# Mutating an antibody Fv against the transcriptional repressor SdpR

The target is the bacterial transcriptional repressor SdpR: MSYLTEFFKIVSDETRLRIVILLAQGDLYVCQISGILNLSQPKVSKHLSKLRDLNYVVDERKEKYILYSLNLKDDVIKKLVQNIAENIEHYPVLSEDRKHLADKQIHLSQCKTKLPG

The starting Fv, numbered sequentially along each chain: VH: DVQLQESGPSLVKPSQTLSLTCSVTGDSVSDGFWSWIRKFPGNRLEYMGYVYERDNAYYNPSLKSRISITRDTSKNQYYLDLNSVTTEDTATYYCANGDLEYWGQGTLVTVSA VL: DIVLTQSPATLSVTPGNSVSLSCRASQSVDDDLHWYQQKSHESPRLLIKAANERASGIPSRFSGSGSGTDFTLSINSVETEDFGMYFCQQSDRNPYTFGGGTKLEIK

Computed backbone of the complex, before any changes:
Amino acid sequence: MSYLTEFFKIVSDETRLRIVILLAQGDLYVCQISGILNLSQPKVSKHLSKLRDLNYVVDERKEKYILYSLNLKDDVIKKLVQNIAENIEHYPVLSEDRKHLADKQIHLSQCKTKLPG
Amino acid sequence: DVQLQESGPSLVKPSQTLSLTCSVTGDSVSDGFWSWIRKFPGNRLEYMGYVYERDNAYYNPSLKSRISITRDTSKNQYYLDLNSVTTEDTATYYCANGDLEYWGQGTLVTVSA
Amino acid sequence: DIVLTQSPATLSVTPGNSVSLSCRASQSVDDDLHWYQQKSHESPRLLIKAANERASGIPSRFSGSGSGTDFTLSINSVETEDFGMYFCQQSDRNPYTFGGGTKLEIK
Repeated sequence: MSYLTEFFKIVSDETRLRIVILLAQGDLYVCQISGILNLSQPKVSKHLSKLRDLNYVVDERKEKYILYSLNLKDDVIKKLVQNIAENIEHYPVLSEDRKHLADKQIHLSQCKTKLPG
Repeated sequence: DVQLQESGPSLVKPSQTLSLTCSVTGDSVSDGFWSWIRKFPGNRLEYMGYVYERDNAYYNPSLKSRISITRDTSKNQYYLDLNSVTTEDTATYYCANGDLEYWGQGTLVTVSA
Repeated sequence: DIVLTQSPATLSVTPGNSVSLSCRASQSVDDDLHWYQQKSHESPRLLIKAANERASGIPSRFSGSGSGTDFTLSINSVETEDFGMYFCQQSDRNPYTFGGGTKLEIK
């Protein structure tokens, strides 16, 4: 029970929910998340740090950048996150984030150098 | 405790590059976000940009690519370069950490012929 | 850019009285709104972070409230050392922006 309530508390924040749903669609660098969400990189980094401290995301260094990946271990939580991602059209904010994820000019707008891979 | 201190010239001629150094003690410039801010005559504050992760940076578009923020982790310093200055760049320049909790004392830079 | 509009521009107060300073954002900045004090010839001093959290060492007479677009800094029982400039600043999105300031002066 406390594991479920912990997850729901952490994603009750709109920004963290947006990050989780974005990472459910693919791994992203901080500068990409910032561009997609139209948020400052320090703000995004603070939210990612909270998610990482609970092991809901993992990070990997790639040259100048840090790549973030979703790391949900619980099957029920995985299914909940996937269900939201599959029904994203019902949520205007998440739908706009997905449009920005698909728009290379937008999600690379805060990336100063060419991203690895 | 974190301390920041600006150093550099107080007078720069128009069209030259303004170069400032921020020396940091009590924290490492290799981690986190490190900022430059300036205050114009008349109390208007402008956020200029920051350097972070492995020399990545963000710059305020208002500075139109005239700005560069870099760091030297071996000296625990980071730097501001502002190219092609005009008299409108006359301001007090501050370095600060990413949360803008710790600020340097500020250095007045006058741009004058 | 997000515009932060501070009001009033100048506030005259007798020490011992309480005041409230306003900051309005042109778009929501969530709770990423911060308050600074700057006295003559000094650097800005962080008072309130994240709308309502006092920074380390800040007296309890300072408090912040608000979220989204409307924010208030309250100073209960103003002391003579509180006179100076007050700025709000947002860190929700780039570029960070500051308000135009409120000057708190002795009546």

All structures and binding effects here are computed predictions, not measurements.

## Heavy-chain F33R and light-chain Y96F

With heavy-chain F33R and light-chain Y96F, predicted binding deteriorates sharply versus the baseline, initially the starting design. Heavy-chain Phe33 in CDR-H1 normally rests against the target's Gln41, Pro42 and Ser45, while light-chain Tyr96 meets the target's Ser40. The variant cannot be placed reliably, so its contacts are unknown, but a flexible, charged arginine may be a poor substitute for a flat ring.

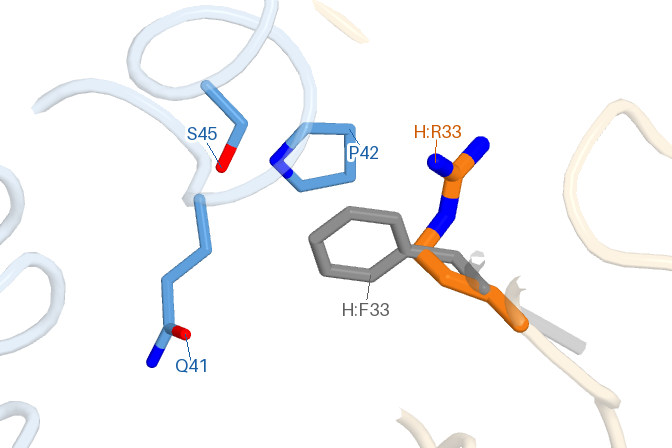
Heavy-chain F33R near target Gln41, Pro42 and Ser45, with the old side chain gray, the new one orange and the target blue. The close-ups each come from a single predicted structure, whose polar contacts are dashed; the discussion ignores those that don't recur across predictions.

## Heavy-chain Y50Q and A57R

With heavy-chain Y50Q and A57R, the binder is predicted to grip far worse, and its position becomes uncertain. In CDR-H2, Tyr50 covers the target's Gln41 and Pro42 and hydrogen-bonds to the Gln41 backbone, while Ala57 grazes the target's Lys112. Losing the ring could hurt, as could placing a positive charge near a lysine.

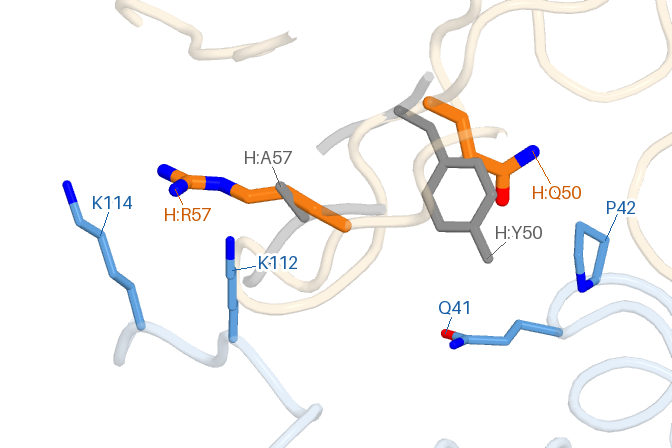
Heavy-chain Y50Q and A57R with target Gln41, Pro42, Lys112 and Lys114.

## Light-chain D30E, S91T and R93L

The light-chain D30E, S91T and R93L variant has much lower predicted affinity. In the baseline, Asp30 forms a salt bridge with the target's Lys43, the Ser91 backbone hydrogen-bonds to target Ser40, and Arg93 leans on target Leu39. Two of the swaps look conservative, but without a dependable structure none of the three can be singled out.

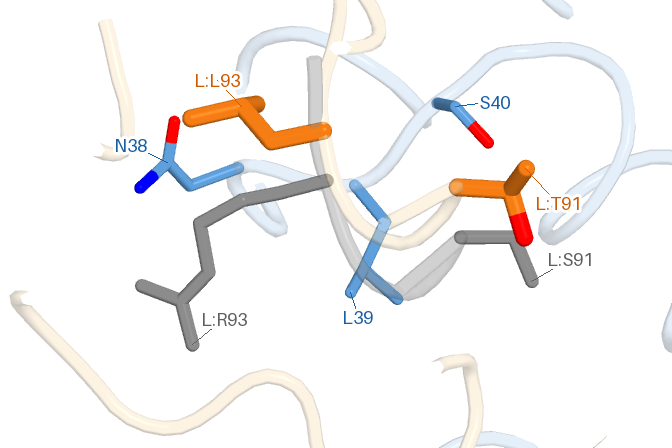
Light-chain R93L and S91T with target Asn38, Leu39 and Ser40.

## Heavy-chain F33L and A57R, light-chain D32N

Combining heavy-chain F33L and A57R with light-chain D32N weakens predicted binding greatly and leaves the binding mode unresolved. Leucine offers the target's Pro42 less surface than phenylalanine, and arginine again lands near the target's Lys112. Asparagine also lacks the charge behind light-chain Asp32's salt bridge to the target's Lys43.

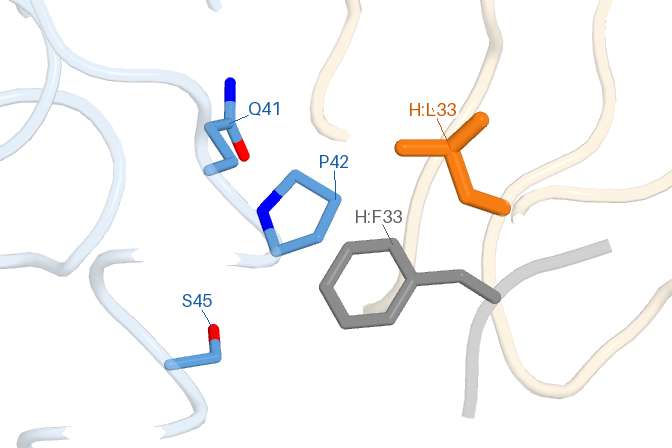
Heavy-chain F33L with target Gln41, Pro42 and Ser45.

## Light-chain D32P and D92R

With light-chain D32P and D92R, the modelled grip is far worse, with no trustworthy placement. Both aspartates, one in CDR-L1 and one in CDR-L3, form salt bridges with the target's Lys43. Removing one charge and reversing the other probably spoils this acidic pocket, and proline may distort its loop too.

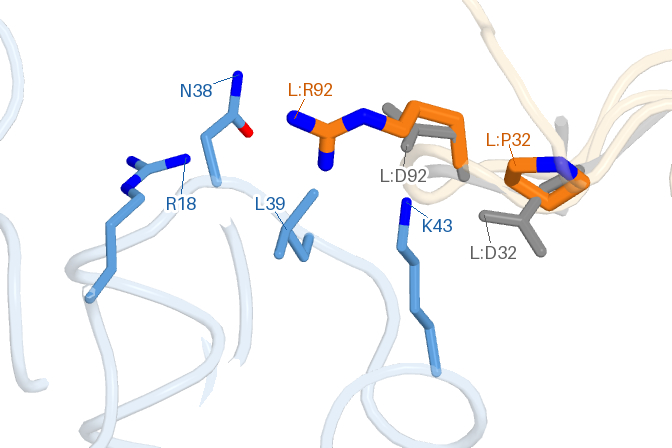
Light-chain D92R and D32P, laid onto the baseline's pose, with target Arg18, Asn38, Leu39 and Lys43.

## Heavy-chain G98A and light-chain N94D

Pairing heavy-chain G98A with light-chain N94D gives higher predicted affinity. Light-chain Asp94 keeps the asparagine's contact with the target's Ser40 and adds a hydrogen bond to the target's Gln41 backbone. A carboxylate is a good acceptor for a backbone NH, which may explain the gain. Heavy-chain position 98 has no consistent target contact before or after, though an indirect effect is possible. Both mutations join the baseline.

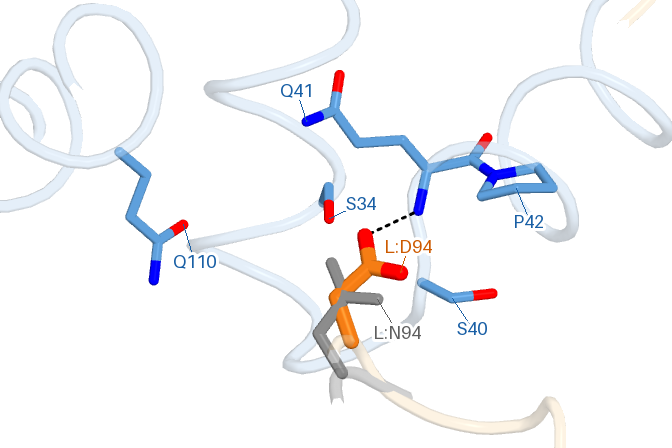
Light-chain N94D with target Ser40, Gln41 and Pro42.

## Heavy-chain R54G and light-chain R93K

With heavy-chain R54G and light-chain R93K, predicted binding improves. Heavy-chain Arg54 sits against the target's Arg61, putting two positive charges together. Glycine removes that repulsion, and neighboring Glu53 gains a salt bridge to Arg61. Heavy-chain Tyr50 also gains a hydrogen bond to the target's Gln41.

Light-chain Lys93 touches the target's Asn38, as the arginine does in the current baseline, and adds a hydrogen bond to its backbone. Either mutation could be helping, and both carry forward.

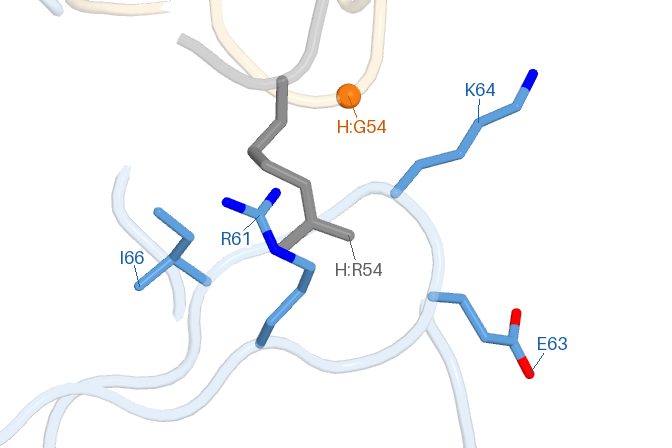
Heavy-chain R54G with target Arg61, Glu63, Lys64 and Ile66.

## Heavy-chain F33M and light-chain D92S

With heavy-chain F33M and light-chain D92S, the binder is expected to hold the target far less well, and no clear arrangement emerges. Methionine is hydrophobic but lacks the flat face that meets the target's Pro42. Serine could preserve light-chain position 92's backbone bond to the target's Ser40, but not its salt bridge to Lys43.

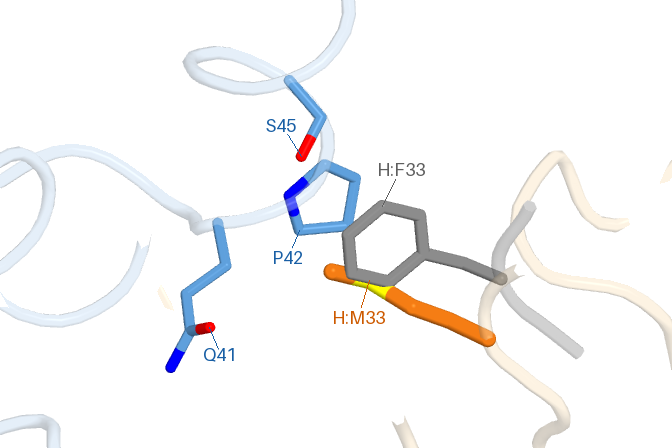
Heavy-chain F33M with target Gln41, Pro42 and Ser45.

## Heavy-chain F33W and N56S, light-chain Y96F

The variant with heavy-chain F33W and N56S plus light-chain Y96F has far lower computed affinity. Heavy-chain Trp33 still reaches the target's Pro42 and Ser45 but loses Gln41, and heavy-chain Tyr50 loses its hydrogen bond to that glutamine. The larger ring may fit poorly.

Heavy-chain Ser56 trades a hydrogen bond to the target's Lys64 backbone for one to Tyr65. Light-chain Phe96 keeps the tyrosine's current contact with target Pro42 and also meets Ser40.

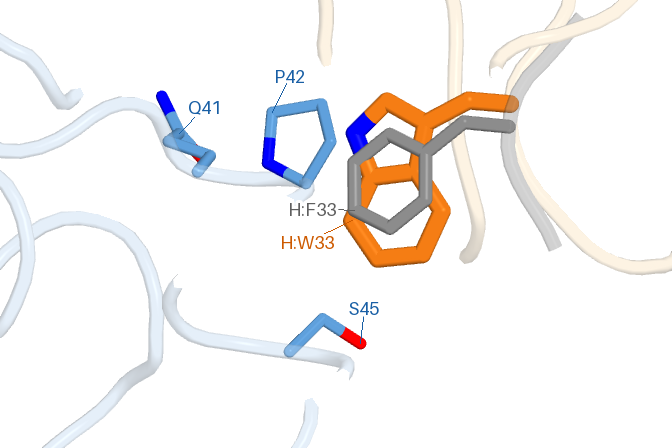
Heavy-chain F33W with target Gln41, Pro42 and Ser45.

## Heavy-chain G54D and N56I

With heavy-chain G54D and N56I, predicted binding deteriorates. Asp54 does form a salt bridge with the target's Arg61. However, Ile56 lies against target Lys64 and Tyr65 without asparagine's hydrogen bond to the Lys64 backbone. Heavy-chain Tyr50 loses its bond to target Gln41, and Tyr52 its packing there. These losses appear to outweigh the new charge pair.

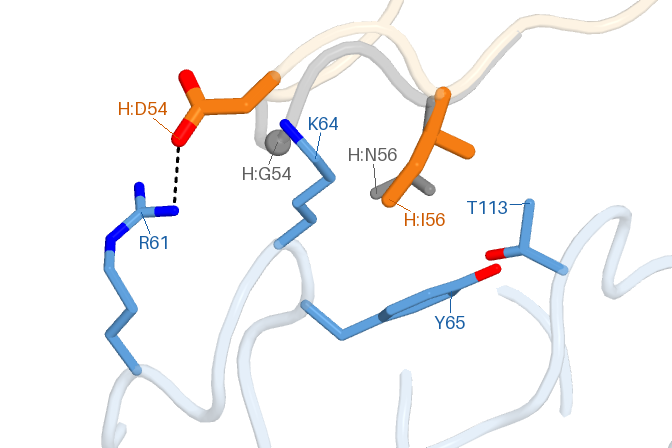
Heavy-chain N56I and G54D with target Arg61, Lys64 and Tyr65.

## Light-chain D32E and K93I

With light-chain D32E and K93I, the predicted grip is worse. Glu32 still touches the target's Lys43, but the salt bridge disappears, suggesting that reach matters as well as charge. Ile93 only brushes the target's Asn38, and its side chain cannot replace the lysine's hydrogen bond.

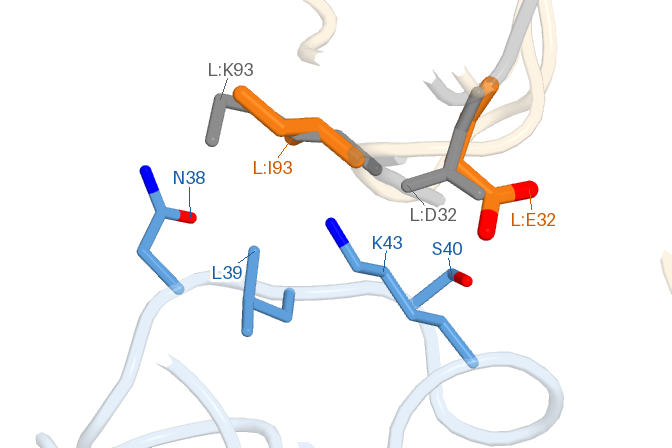
Light-chain K93I and D32E with target Asn38, Ser40 and Lys43.

## Heavy-chain Y58F, light-chain D32Y and Y96W

Heavy-chain Y58F with light-chain D32Y and Y96W gives much lower predicted affinity and an unreliable structure. Heavy-chain Tyr58 only skims the target's Gln41 and Gln110, so the light-chain changes are likelier causes. Tyr32 removes a charge partner for the target's Lys43, and Trp96 may crowd the target's Pro42.

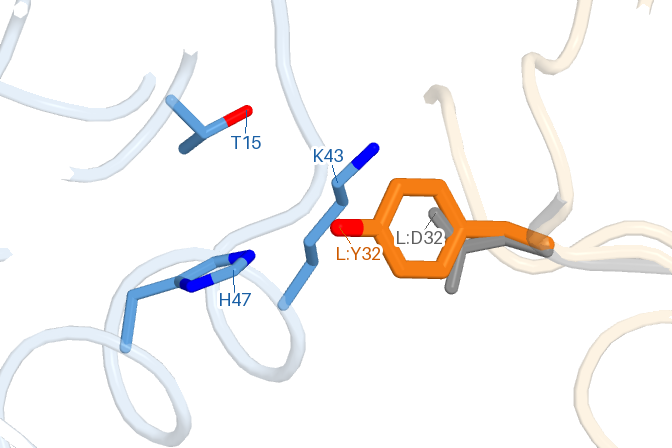
Light-chain D32Y, laid onto the baseline's pose, with target Thr15, Lys43 and His47.

## Heavy-chain F33L and Y58Q

With heavy-chain F33L and Y58Q, computed binding falls steeply. Leu33 retains the target's Pro42 but loses Gln41 and Ser45. Heavy-chain Tyr50's bond to Gln41 and Glu53's salt bridge to target Arg61 also vanish. Gln58 adds a hydrogen bond to the target's Gln110, apparently too little to compensate.

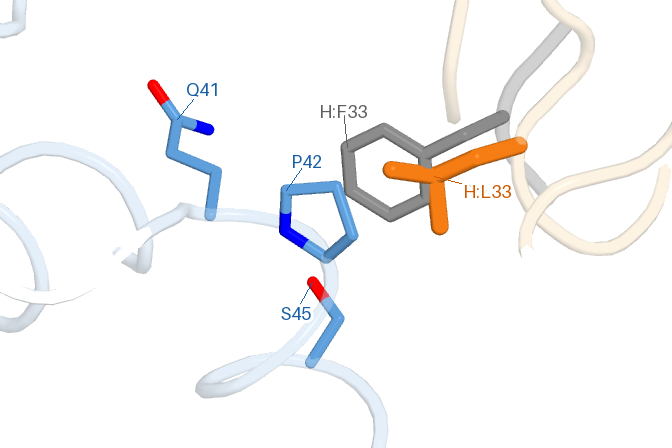
Heavy-chain F33L with target Gln41, Pro42 and Ser45.

## Heavy-chain Y52V and light-chain D94S

With heavy-chain Y52V and light-chain D94S, the binder is predicted to grip far worse and has no well-defined position. Both original residues hydrogen-bond to the target's Gln41, with Asp94 engaging its backbone. Valine has no hydroxyl and serine is short and uncharged, so the pair may undo both links.

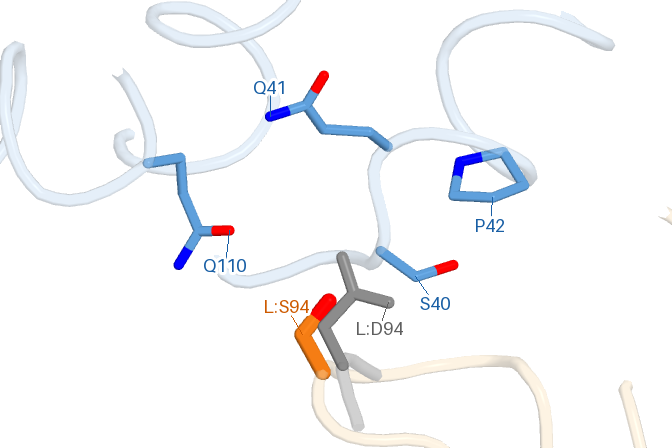
Light-chain D94S with target Ser40, Gln41 and Pro42.

## Heavy-chain N56H and A57T, light-chain Y96F

The variant with heavy-chain N56H and A57T plus light-chain Y96F has higher predicted affinity. Heavy-chain His56 preserves the hydrogen bond to the target's Lys64 backbone and the contact with Tyr65, and now also nestles against Lys64. A polar ring plausibly suits a spot that offers both bonding and packing.

Heavy-chain Thr57 remains at the fringe of target Lys112, and light-chain Phe96 stays against target Pro42. Y96F's presence here suggests that its partner mutations drove the two earlier losses involving it. All three enter the baseline.

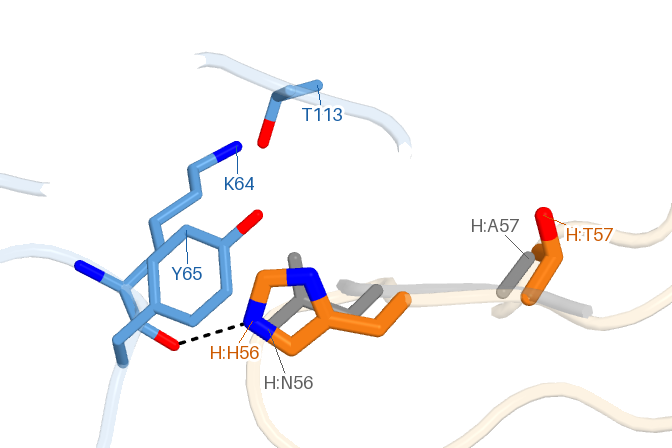
Heavy-chain N56H and A57T with target Lys64, Tyr65 and Thr113.

## Light-chain D92E and D94N

With light-chain D92E and D94N, predicted binding deteriorates sharply. Glu92 keeps the salt bridge to the target's Lys43 and the backbone bond to Ser40. Asn94 still bonds to target Gln41, though no longer to its backbone.

Heavy-chain Tyr50 picks up that backbone, but heavy-chain Tyr52 loses its bond to Gln41, heavy-chain Asp99 its salt bridge to target Lys46, and light-chain Lys93 its packing against target Asn38. Small changes in CDR-L3 seem able to shift the whole interface.

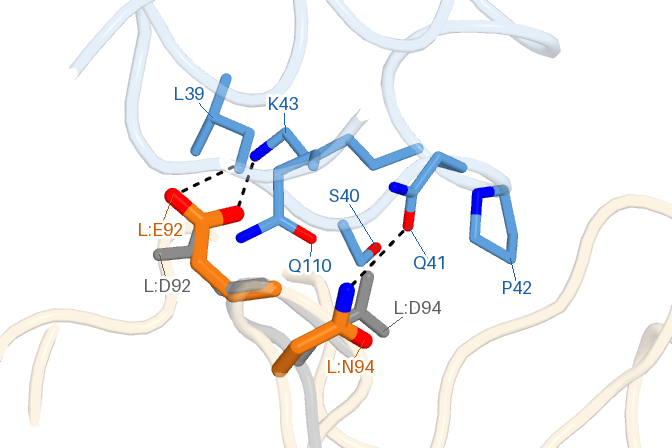
Light-chain D92E and D94N with target Leu39, Ser40, Gln41 and Lys43.

## Heavy-chain D99Y and light-chain D94S

With heavy-chain D99Y and light-chain D94S, the modelled grip is far worse. In CDR-H3, Tyr99 exchanges a salt bridge with the target's Lys46 for contact with Pro42. Light-chain Ser94 loses the bond to the target's Gln41 backbone and scarcely reaches Ser40. Heavy-chain Tyr50's bond to Gln41 and light-chain Lys93's hold on target Asn38 also go. One new ring contact seems a poor return for these polar links.

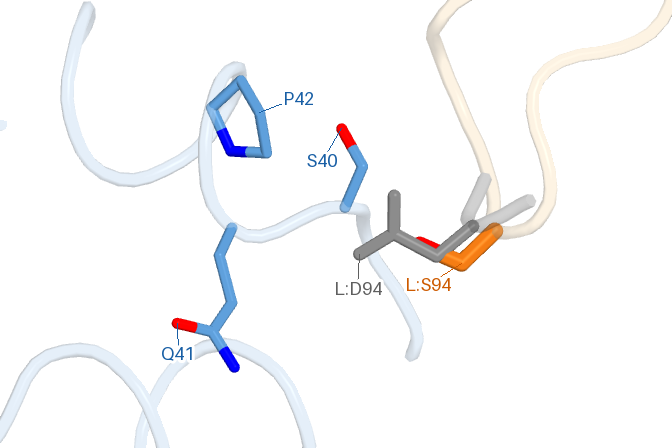
Light-chain D94S with target Ser40, Gln41 and Pro42.

## What SdpR wants from a binder

The best design carries heavy-chain R54G, N56H, A57T and G98A with light-chain R93K, N94D and Y96F. It is predicted to bind far better than the start, with a confidently modelled interface.

Its sequence: VH: DVQLQESGPSLVKPSQTLSLTCSVTGDSVSDGFWSWIRKFPGNRLEYMGYVYEGDHTYYNPSLKSRISITRDTSKNQYYLDLNSVTTEDTATYYCANADLEYWGQGTLVTVSA VL: DIVLTQSPATLSVTPGNSVSLSCRASQSVDDDLHWYQQKSHESPRLLIKAANERASGIPSRFSGSGSGTDFTLSINSVETEDFGMYFCQQSDKDPFTFGGGTKLEIK

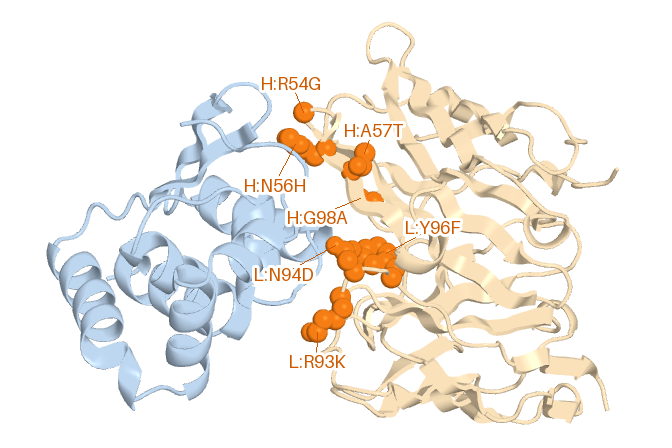
The final complex, with the target pale blue, the binder pale orange and the changed side chains as orange spheres.

Because every variant combines mutations, preferences at single positions are inferences. Around the target's Gln41 and Pro42, the predictions favor aromatic rings: heavy-chain Phe33, Tyr50 and Tyr52, and light-chain Phe96. The tyrosines supply hydrogen bonds too. Light-chain Asp94 engages the Gln41 backbone, while the backbones of light-chain Ser91 and Asp92 hold target Ser40.

The target's positive charges favor acidic partners. Light-chain Asp30, Asp32 and Asp92 surround Lys43, while heavy-chain Asp99 pairs with Lys46, Glu53 with Arg61, and Asp55 with Lys64. At the edges, the predictions favor side chains that can hydrogen-bond to the target's backbone: heavy-chain His56 to Lys64 and light-chain Lys93 to Asn38.

They argue against replacing heavy-chain Phe33, even with another hydrophobic residue, and against placing arginine beside the target's Arg61 or Lys112. They also discourage neutralizing or lengthening the interface aspartates, or trading the edge hydrogen bonds for purely hydrophobic side chains.